The target is a LysM peptidoglycan-binding domain-containing protein from Eubacteriales.

Target sequence: MAMTKMQYKNFIFDINPSDIKLTLKKNLAKTNVMHSTQVCSEVGESVAVISGKGRFVGENAIKKAYELIRIYNKQGADFLFTPCCAPMLAVFNKLNISYSSDSKRVEYTFEFTQQGRRKAEKYDFGYTFANEGENLFDIAERTQISIEKIVELNDFCGVFSVKEGDKVWLM

Starting binder sequence: MYRRIYEEMLRFAEEPADEEGREEAAGYLEAIREEIEDPENEDRELLLYYLYAIIKALRFGNPEGAEAAWREYLRRVARRR

The two are predicted to dock like this:
Amino acid sequence: MAMTKMQYKNFIFDINPSDIKLTLKKNLAKTNVMHSTQVCSEVGESVAVISGKGRFVGENAIKKAYELIRIYNKQGADFLFTPCCAPMLAVFNKLNISYSSDSKRVEYTFEFTQQGRRKAEKYDFGYTFANEGENLFDIAERTQISIEKIVELNDFCGVFSVKEGDKVWLM
Amino acid sequence: MYRRIYEEMLRFAEEPADEEGREEAAGYLEAIREEIEDPENEDRELLLYYLYAIIKALRFGNPEGAEAAWREYLRRVARRR
């Protein structure tokens, strides 16, 4: 049976990680009512954390590790594809790399956190600048602002023609 | 607005990629064209996001990922109804 290759942004794992763990959490809100009575309510979708480990082997092991580190350093969420879960928007929030002395084996561990729906509060300045390789979908994903609104606010450029350093209005 | 975004996505799906990937992308895009063009469809933005995920999976040789994204879209639409 052909399995989904693990993929995040422009990085695809030729050999899937050896271990993948899914951790699920529900988002709850606590409300104090009537003097210390606490009510918990579900305020959003459940949040998944995808963690795991694997290795790169062979002549390109160290090159693959550098590519993965580069992906980790890029800002923002993107779709995470795994063999065990439905694709989800996620932030790459942890990466550990261990190199062998002969540089032909690199072990890695990772953690992705599912990006839930949230306000675009970290972009309160009303704009952002496009990062290398981003289009307006990528910006919508990392800012959590609808693609329709971003395209409406920035109708002077095409969705896929944005260049690094371009100012993109969010409000 | 959704029609414009969809049309730009069509051009994005036709950029250099292998023939098989382009044919699969065209199939997914055609399967949802009427839904994108329907102004009463409240799921159009969600559909655009999953289409983008599908195309990215196909451009990197991950057709099983594209199928997983399509199935997840369908699951989410069914839950809303």

All the structures and binding effects here come from computation, and none from measurement.

## Round 1: positions 4 and 57

Up, down or flat: where do p.Arg4Gln and p.Ala57Lys take predicted binding? Down, sharply, with no credible complex, so the starting binder remains the working design. The binder's Arg4 only grazes the target's Val151, Asp155 and Cys157, while its Ala57 rests against the target's Phe81. A long, charged lysine may suit that aromatic surface poorly, but the two substitutions cannot be separated.

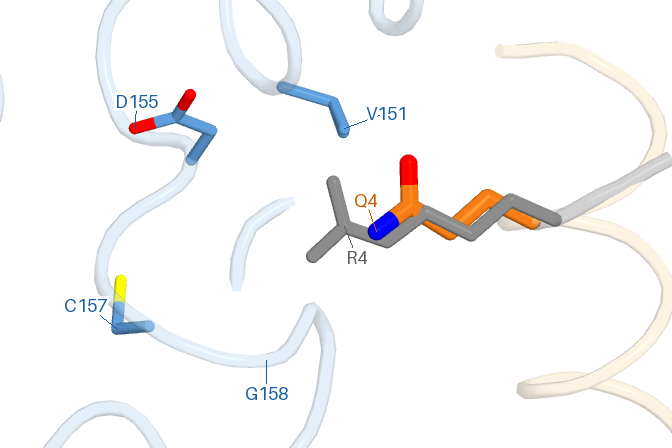
The p.Arg4Gln substitution is overlaid on the earlier pose near target Val151, Asp155 and Cys157, with the old side chain gray, the new orange and the target's residues blue. The close-ups each come from a single predicted structure, whose polar contacts are dashed; only those that persist from model to model count as bonds in the text.

## Round 2: position 5

Does p.Ile5Leu retain, exceed or fall short of the working design's predicted binding? It retains it, and is not adopted. In the binder's first helix, Ile5 touches the target's Phe137, Ile147 and Val151. Leucine gives up Phe137, and some other contacts slip, but either hydrophobic shape seems to serve.

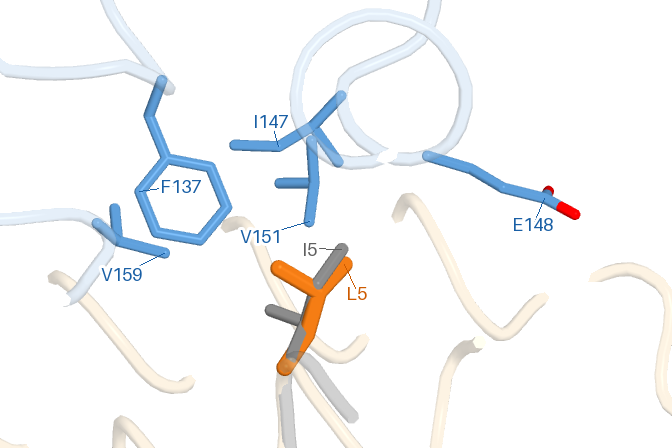
The p.Ile5Leu substitution is shown with target Phe137, Ile147 and Val151.

## Round 3: positions 53 and 60

Do p.Ala53Glu and p.Phe60Gly help or harm? They harm predicted binding badly, leaving no reliable pose. In the binder's third helix, Ala53 meets the target's Phe79 and Phe60 meets its Asn10. Glutamate brings charge to a nonpolar contact, and glycine removes a side chain and can loosen a helix; either could be responsible.

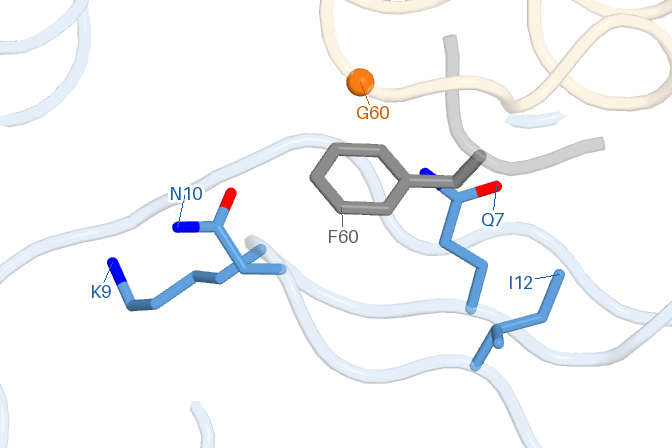
The p.Phe60Gly substitution is overlaid on the earlier pose near target Gln7, Asn10 and Ile12.

## Round 4: positions 57 and 68

Do p.Ala57Tyr and p.Ala68Ser raise predicted binding? They don't; it falls steeply, and no convincing complex forms. These binder alanines lie against the target's Phe81 and Pro87, respectively. Tyrosine may be too bulky, or serine too polar.

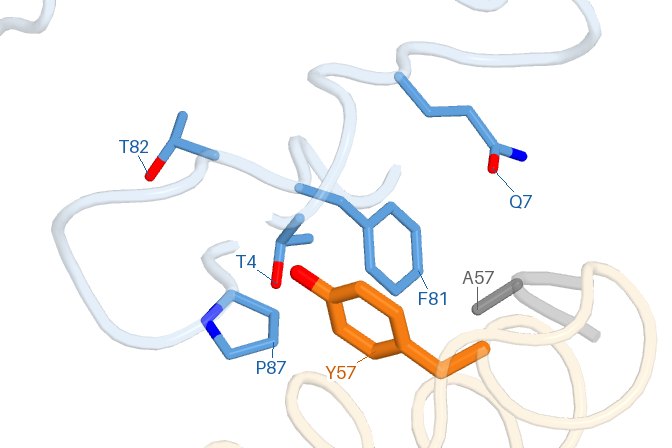
The p.Ala57Tyr substitution is shown with target Phe81 and Pro87.

## Round 5: position 62

What does p.Asn62Glu do to predicted binding? It erodes it severely, with no dependable pose. From a binder loop, Asn62 hydrogen-bonds to the target's Lys5 backbone and Gln7, and touches Ile12. Glutamate is longer and its side chain cannot donate hydrogen bonds, so the fit probably depends on asparagine's short amide.

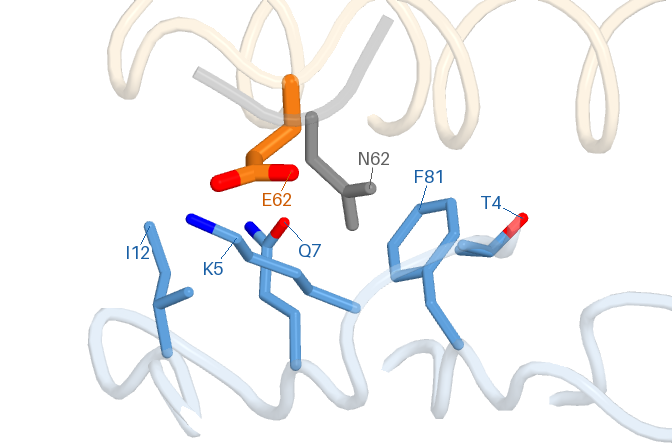
The p.Asn62Glu substitution is shown with target Lys5, Gln7 and Ile12.

## Round 6: position 60

Is predicted binding up, down or flat with p.Phe60Leu? Up, and this becomes the working design. Where the binder's Phe60 touches only the target's Asn10, leucine also reaches Gln7 and Ile12. A smaller, branched side chain seems to settle into this loop better than a flat ring.

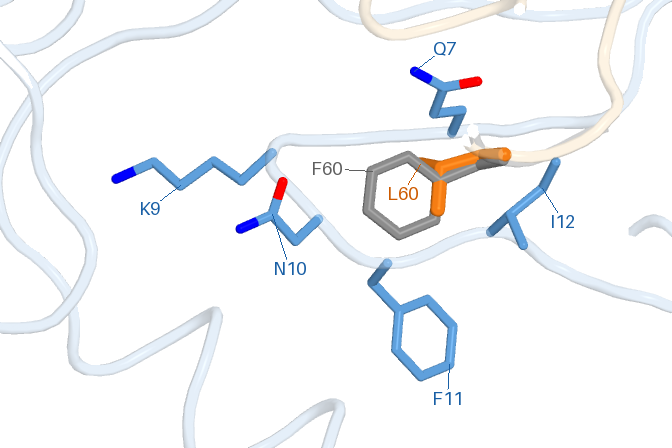
The p.Phe60Leu substitution is shown with target Gln7, Asn10 and Ile12.

## Round 7: positions 49 and 53

How does a variant with p.Tyr49Arg and p.Ala53Leu compare with the working design? It exceeds it in predicted binding, and both substitutions carry forward. The binder's Tyr49 spreads over the target's Phe137, Ala140, Glu141 and Ile147; arginine trades that breadth for a salt bridge with Glu141. Leu53 keeps alanine's contact with the target's Phe79, offering more nonpolar surface.

The binder's Lys56 also gains a salt bridge to the target's Asp138 and a hydrogen bond to its Lys9 backbone, while some packing elsewhere is lost. This round alone cannot divide the credit.

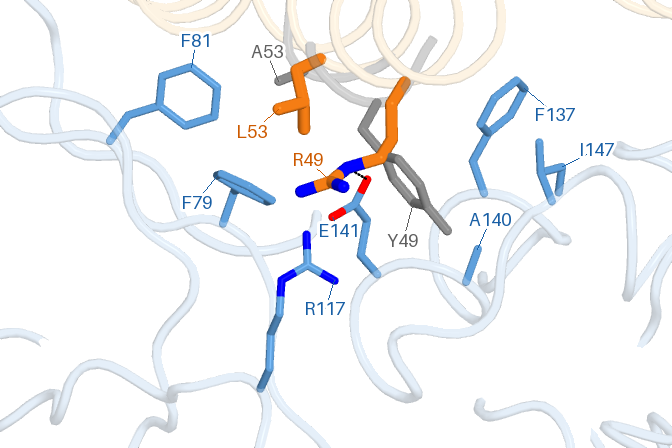
The p.Tyr49Arg and p.Ala53Leu substitutions are shown with target Phe79, Phe137 and Glu141.

## Round 8: positions 12 and 32

Are p.Phe12Leu and p.Ile32Ala a help or a harm? A serious harm to predicted binding, with no trustworthy pose. The binder's Phe12 leans on the target's Phe160, a ring pairing that leucine cannot reproduce. Ile32, in the binder's second helix, has no steady target contact, but trimming it could weaken the fold.

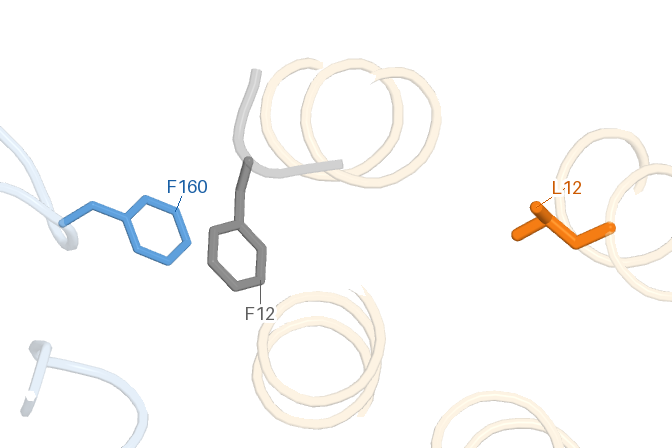
The p.Phe12Leu substitution is overlaid on the earlier pose beside target Phe160.

## Round 9: positions 16 and 65

Does predicted binding rise with p.Pro16Arg and p.Gly65Ala? No, it drops heavily. Binder position 16 stays clear of the target, while Ala65 presses on the target's Phe81, which glycine only brushes. The binder loses hydrogen bonds from Lys56 to the target's Lys9 and from Glu64 to its Thr4. The added methyl may push the partners apart, though losing a loop proline could also matter.

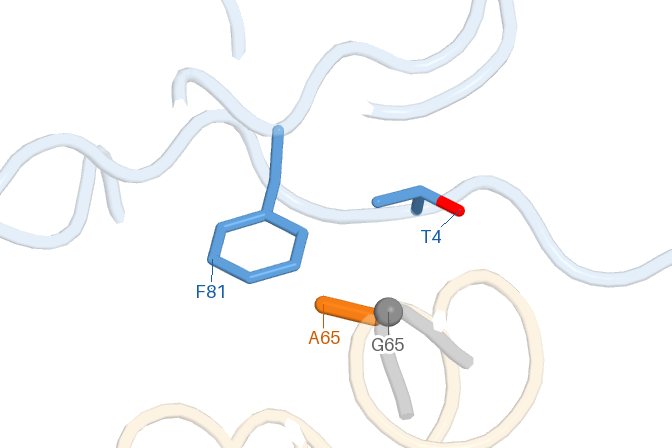
The p.Gly65Ala substitution is shown with target Thr4 and Phe81.

## Round 10: position 49

How does p.Arg49Tyr change predicted binding? It weakens it, so arginine stays. The restored tyrosine touches the target's Leu89 and Glu141 but cannot form the salt bridge. The pose shifts, and despite gains along the first helix, the binder's Leu53 leaves the target's Phe79 and Lys56 loses its backbone hydrogen bond. With Leu53 present, arginine earns its place, probably through the charge pair.

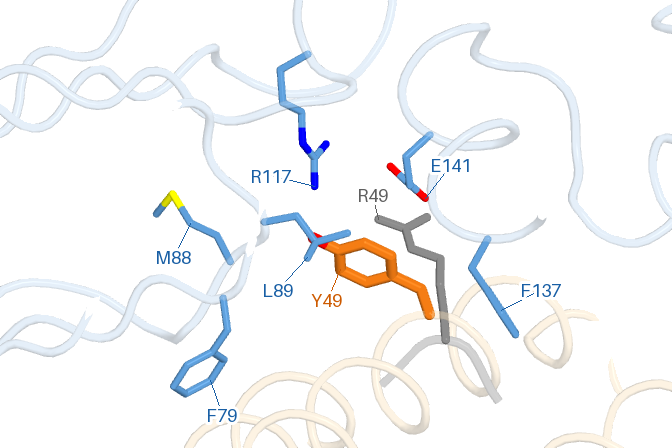
The p.Arg49Tyr substitution is shown with target Leu89 and Glu141.

## Round 11: positions 49 and 62

Which way do p.Arg49Glu and p.Asn62Ser move predicted binding: up, down or nowhere? Far down, with no credible complex. Glutamate would face the target's Glu141 with a like charge, and serine may be too short for asparagine's hydrogen bonds to the target's Lys5 and Gln7. Either might suffice.

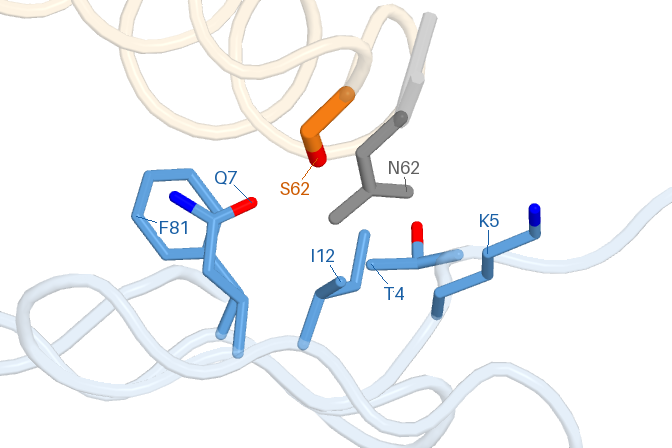
The p.Asn62Ser substitution is overlaid on the earlier pose near target Lys5, Gln7 and Ile12.

## Round 12: positions 18 and 38

Do p.Asp18Ser and p.Asp38Asn match, exceed or fall short of the working design's predicted binding? They exceed it, and both carry forward. Each removes a negative charge from a binder loop that has no steady target contact before or after. The binder's Ile5 gains contact with the target's Val151, and Glu72 with its Ala86, but the contacts do not explain how the substitutions help.

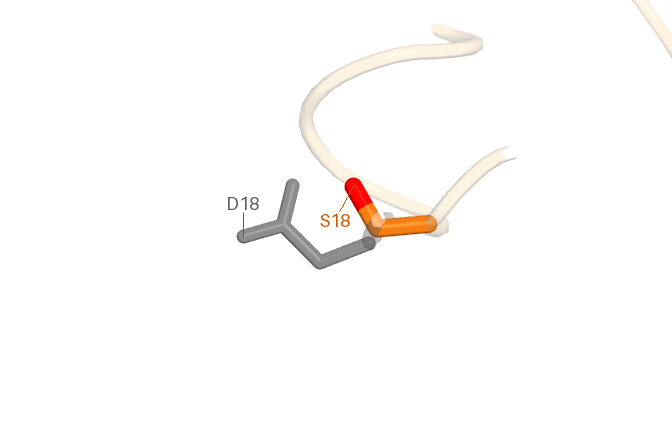
The p.Asp18Ser substitution is shown, with no target residue close enough to draw.

## Round 13: positions 12 and 53

Plainly, do p.Phe12Ile and p.Leu53Ala help or harm predicted binding? They harm it. Ile12 still touches the target's Phe160, but Ala53 reaches only its Phe79, whereas Leu53 by now spans Phe79 and Phe81. The binder's Tyr52 also loses its hydrogen bond to the target's Asp138. Less nonpolar bulk at either position could account for the decline.

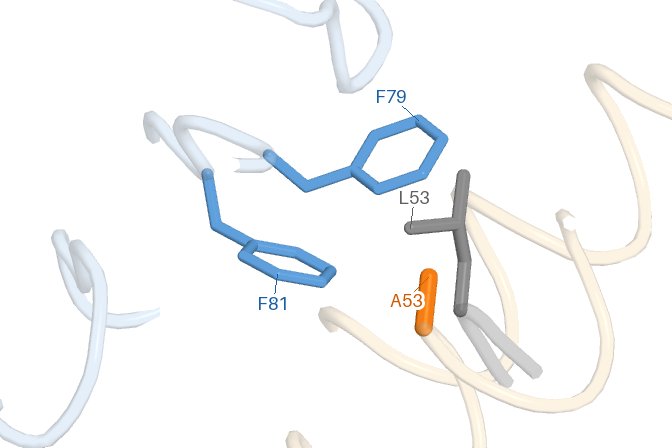
The p.Leu53Ala substitution is shown with target Phe79 and Phe81.

## Round 14: positions 49 and 62

Can p.Arg49Ile and p.Asn62Met raise predicted binding? They lower it drastically, and no reliable pose emerges. Isoleucine cannot form a salt bridge with the target's Glu141, nor can methionine copy asparagine's hydrogen bonds to its Lys5 and Gln7. Nonpolar side chains seem poor stand-ins, though neither is tested alone.

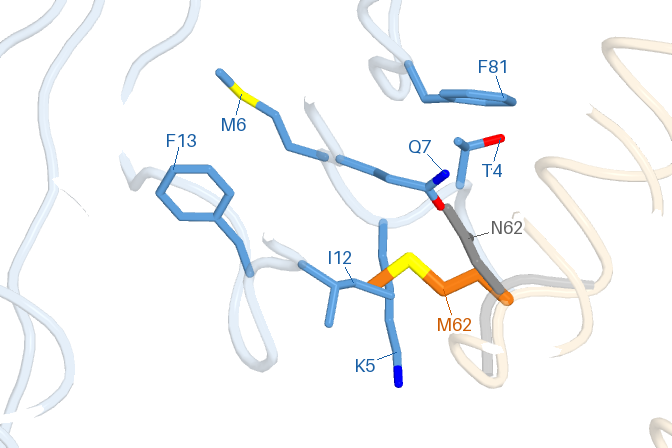
The p.Asn62Met substitution is overlaid on the earlier pose near target Lys5, Gln7 and Ile12.

## Round 15: positions 8 and 60

Briefly, what do p.Glu8Pro and p.Leu60Asp do to predicted binding? They erode it greatly, leaving no convincing complex. The binder's Glu8 lies along the target's Gly158, Val159 and Phe160, hydrogen-bonding to the Val159 backbone. Proline would lose that bond and could kink the helix, while aspartate puts charge where leucine nestles against the target's Gln7 and Asn10.

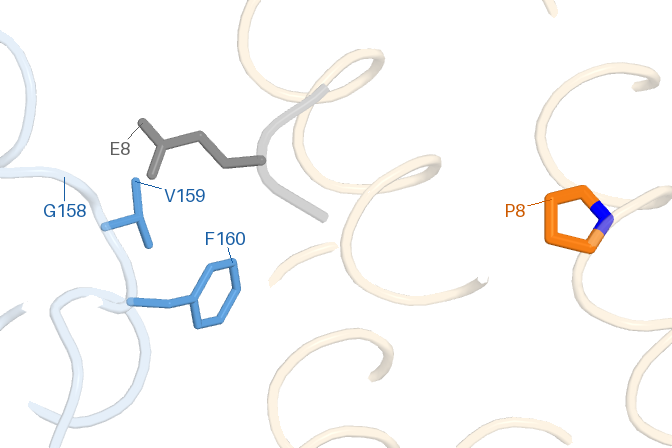
The p.Glu8Pro substitution is overlaid on the earlier pose near target Gly158, Val159 and Phe160.

## Round 16: position 56

Up, down or flat for p.Lys56Pro? Predicted binding is far down, with no dependable pose. The binder's Lys56 forms salt bridges with the target's Asp78 and Asp138 and hydrogen-bonds to its Lys9 backbone. Proline offers none of this and may distort the third helix, so lost charge need not be the whole story.

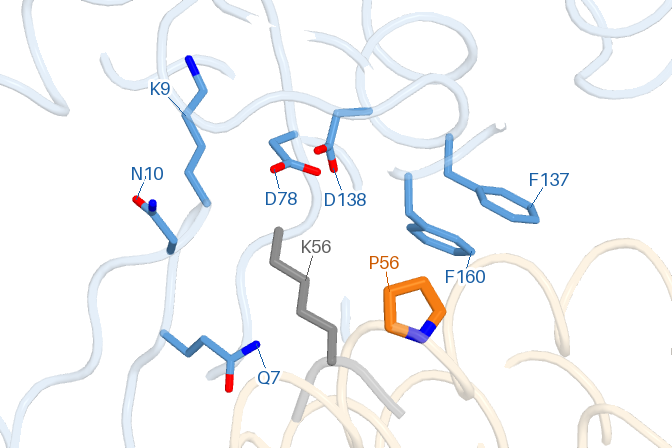
The p.Lys56Pro substitution is overlaid on the earlier pose near target Lys9, Asp78 and Asp138.

## Round 17: positions 8 and 62

With p.Glu8Arg and p.Asn62Asp, is predicted binding retained, exceeded or diminished? Greatly diminished, with no trustworthy complex. Arginine cannot accept a hydrogen bond from the target's Val159 backbone as glutamate can. Aspartate keeps asparagine's size but loses the donor likely needed at the target's Lys5 backbone. The blame cannot be divided.

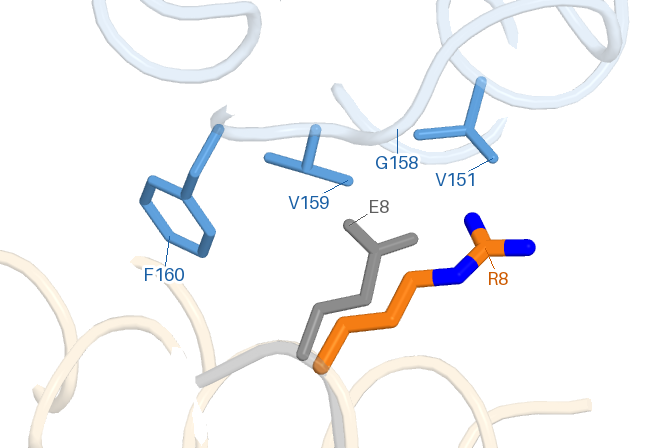
The p.Glu8Arg substitution is overlaid on the earlier pose near target Gly158, Val159 and Phe160.

## What the predictions favor

The best design carries p.Asp18Ser, p.Asp38Asn, p.Tyr49Arg, p.Ala53Leu and p.Phe60Leu, and its predicted binding is far better than the starting binder's, with a confidently modelled interface.

Final binder sequence: MYRRIYEEMLRFAEEPASEEGREEAAGYLEAIREEIENPENEDRELLLRYLYLIIKALRLGNPEGAEAAWREYLRRVARRR

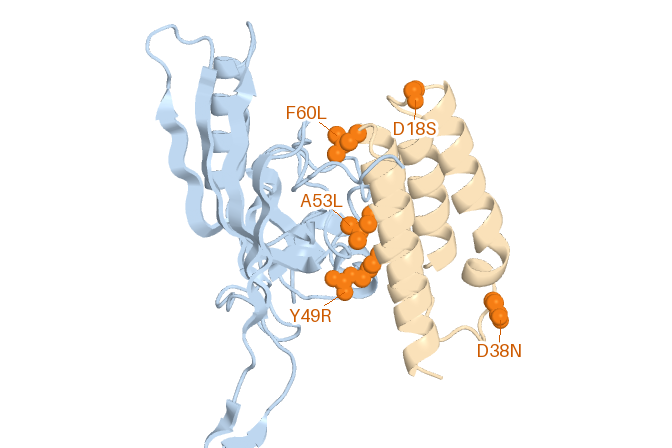
The final complex shows the target in pale blue and the binder in pale orange, with side chains that differ from the start as orange spheres.

So what does this target want? The predictions favor Arg49 and Lys56 on the binder, facing the target's Glu141, Asp78 and Asp138, and a short amide at 62 for the target's Lys5 and Gln7. They favor leucine at 60 against the target's Gln7 and Asn10 and, less certainly, at 53 across its Phe79 and Phe81.

On the binder's first helix, isoleucine or leucine at 5 covers the target's Val151, while Glu8 and Phe12 hold its Val159 backbone and Phe160. The binder's Met9, Leu48 and Tyr52 cover the target's Phe137, and Glu64 bonds to its Thr4, though none of these is varied.

The predictions argue against replacing the binder's Asn62 or putting proline at 56. On the weaker evidence of paired substitutions, they also discourage proline at 8, acids at 49, 53 or 60, and added bulk at 57 or 65, where the target's Phe81 appears to leave little room.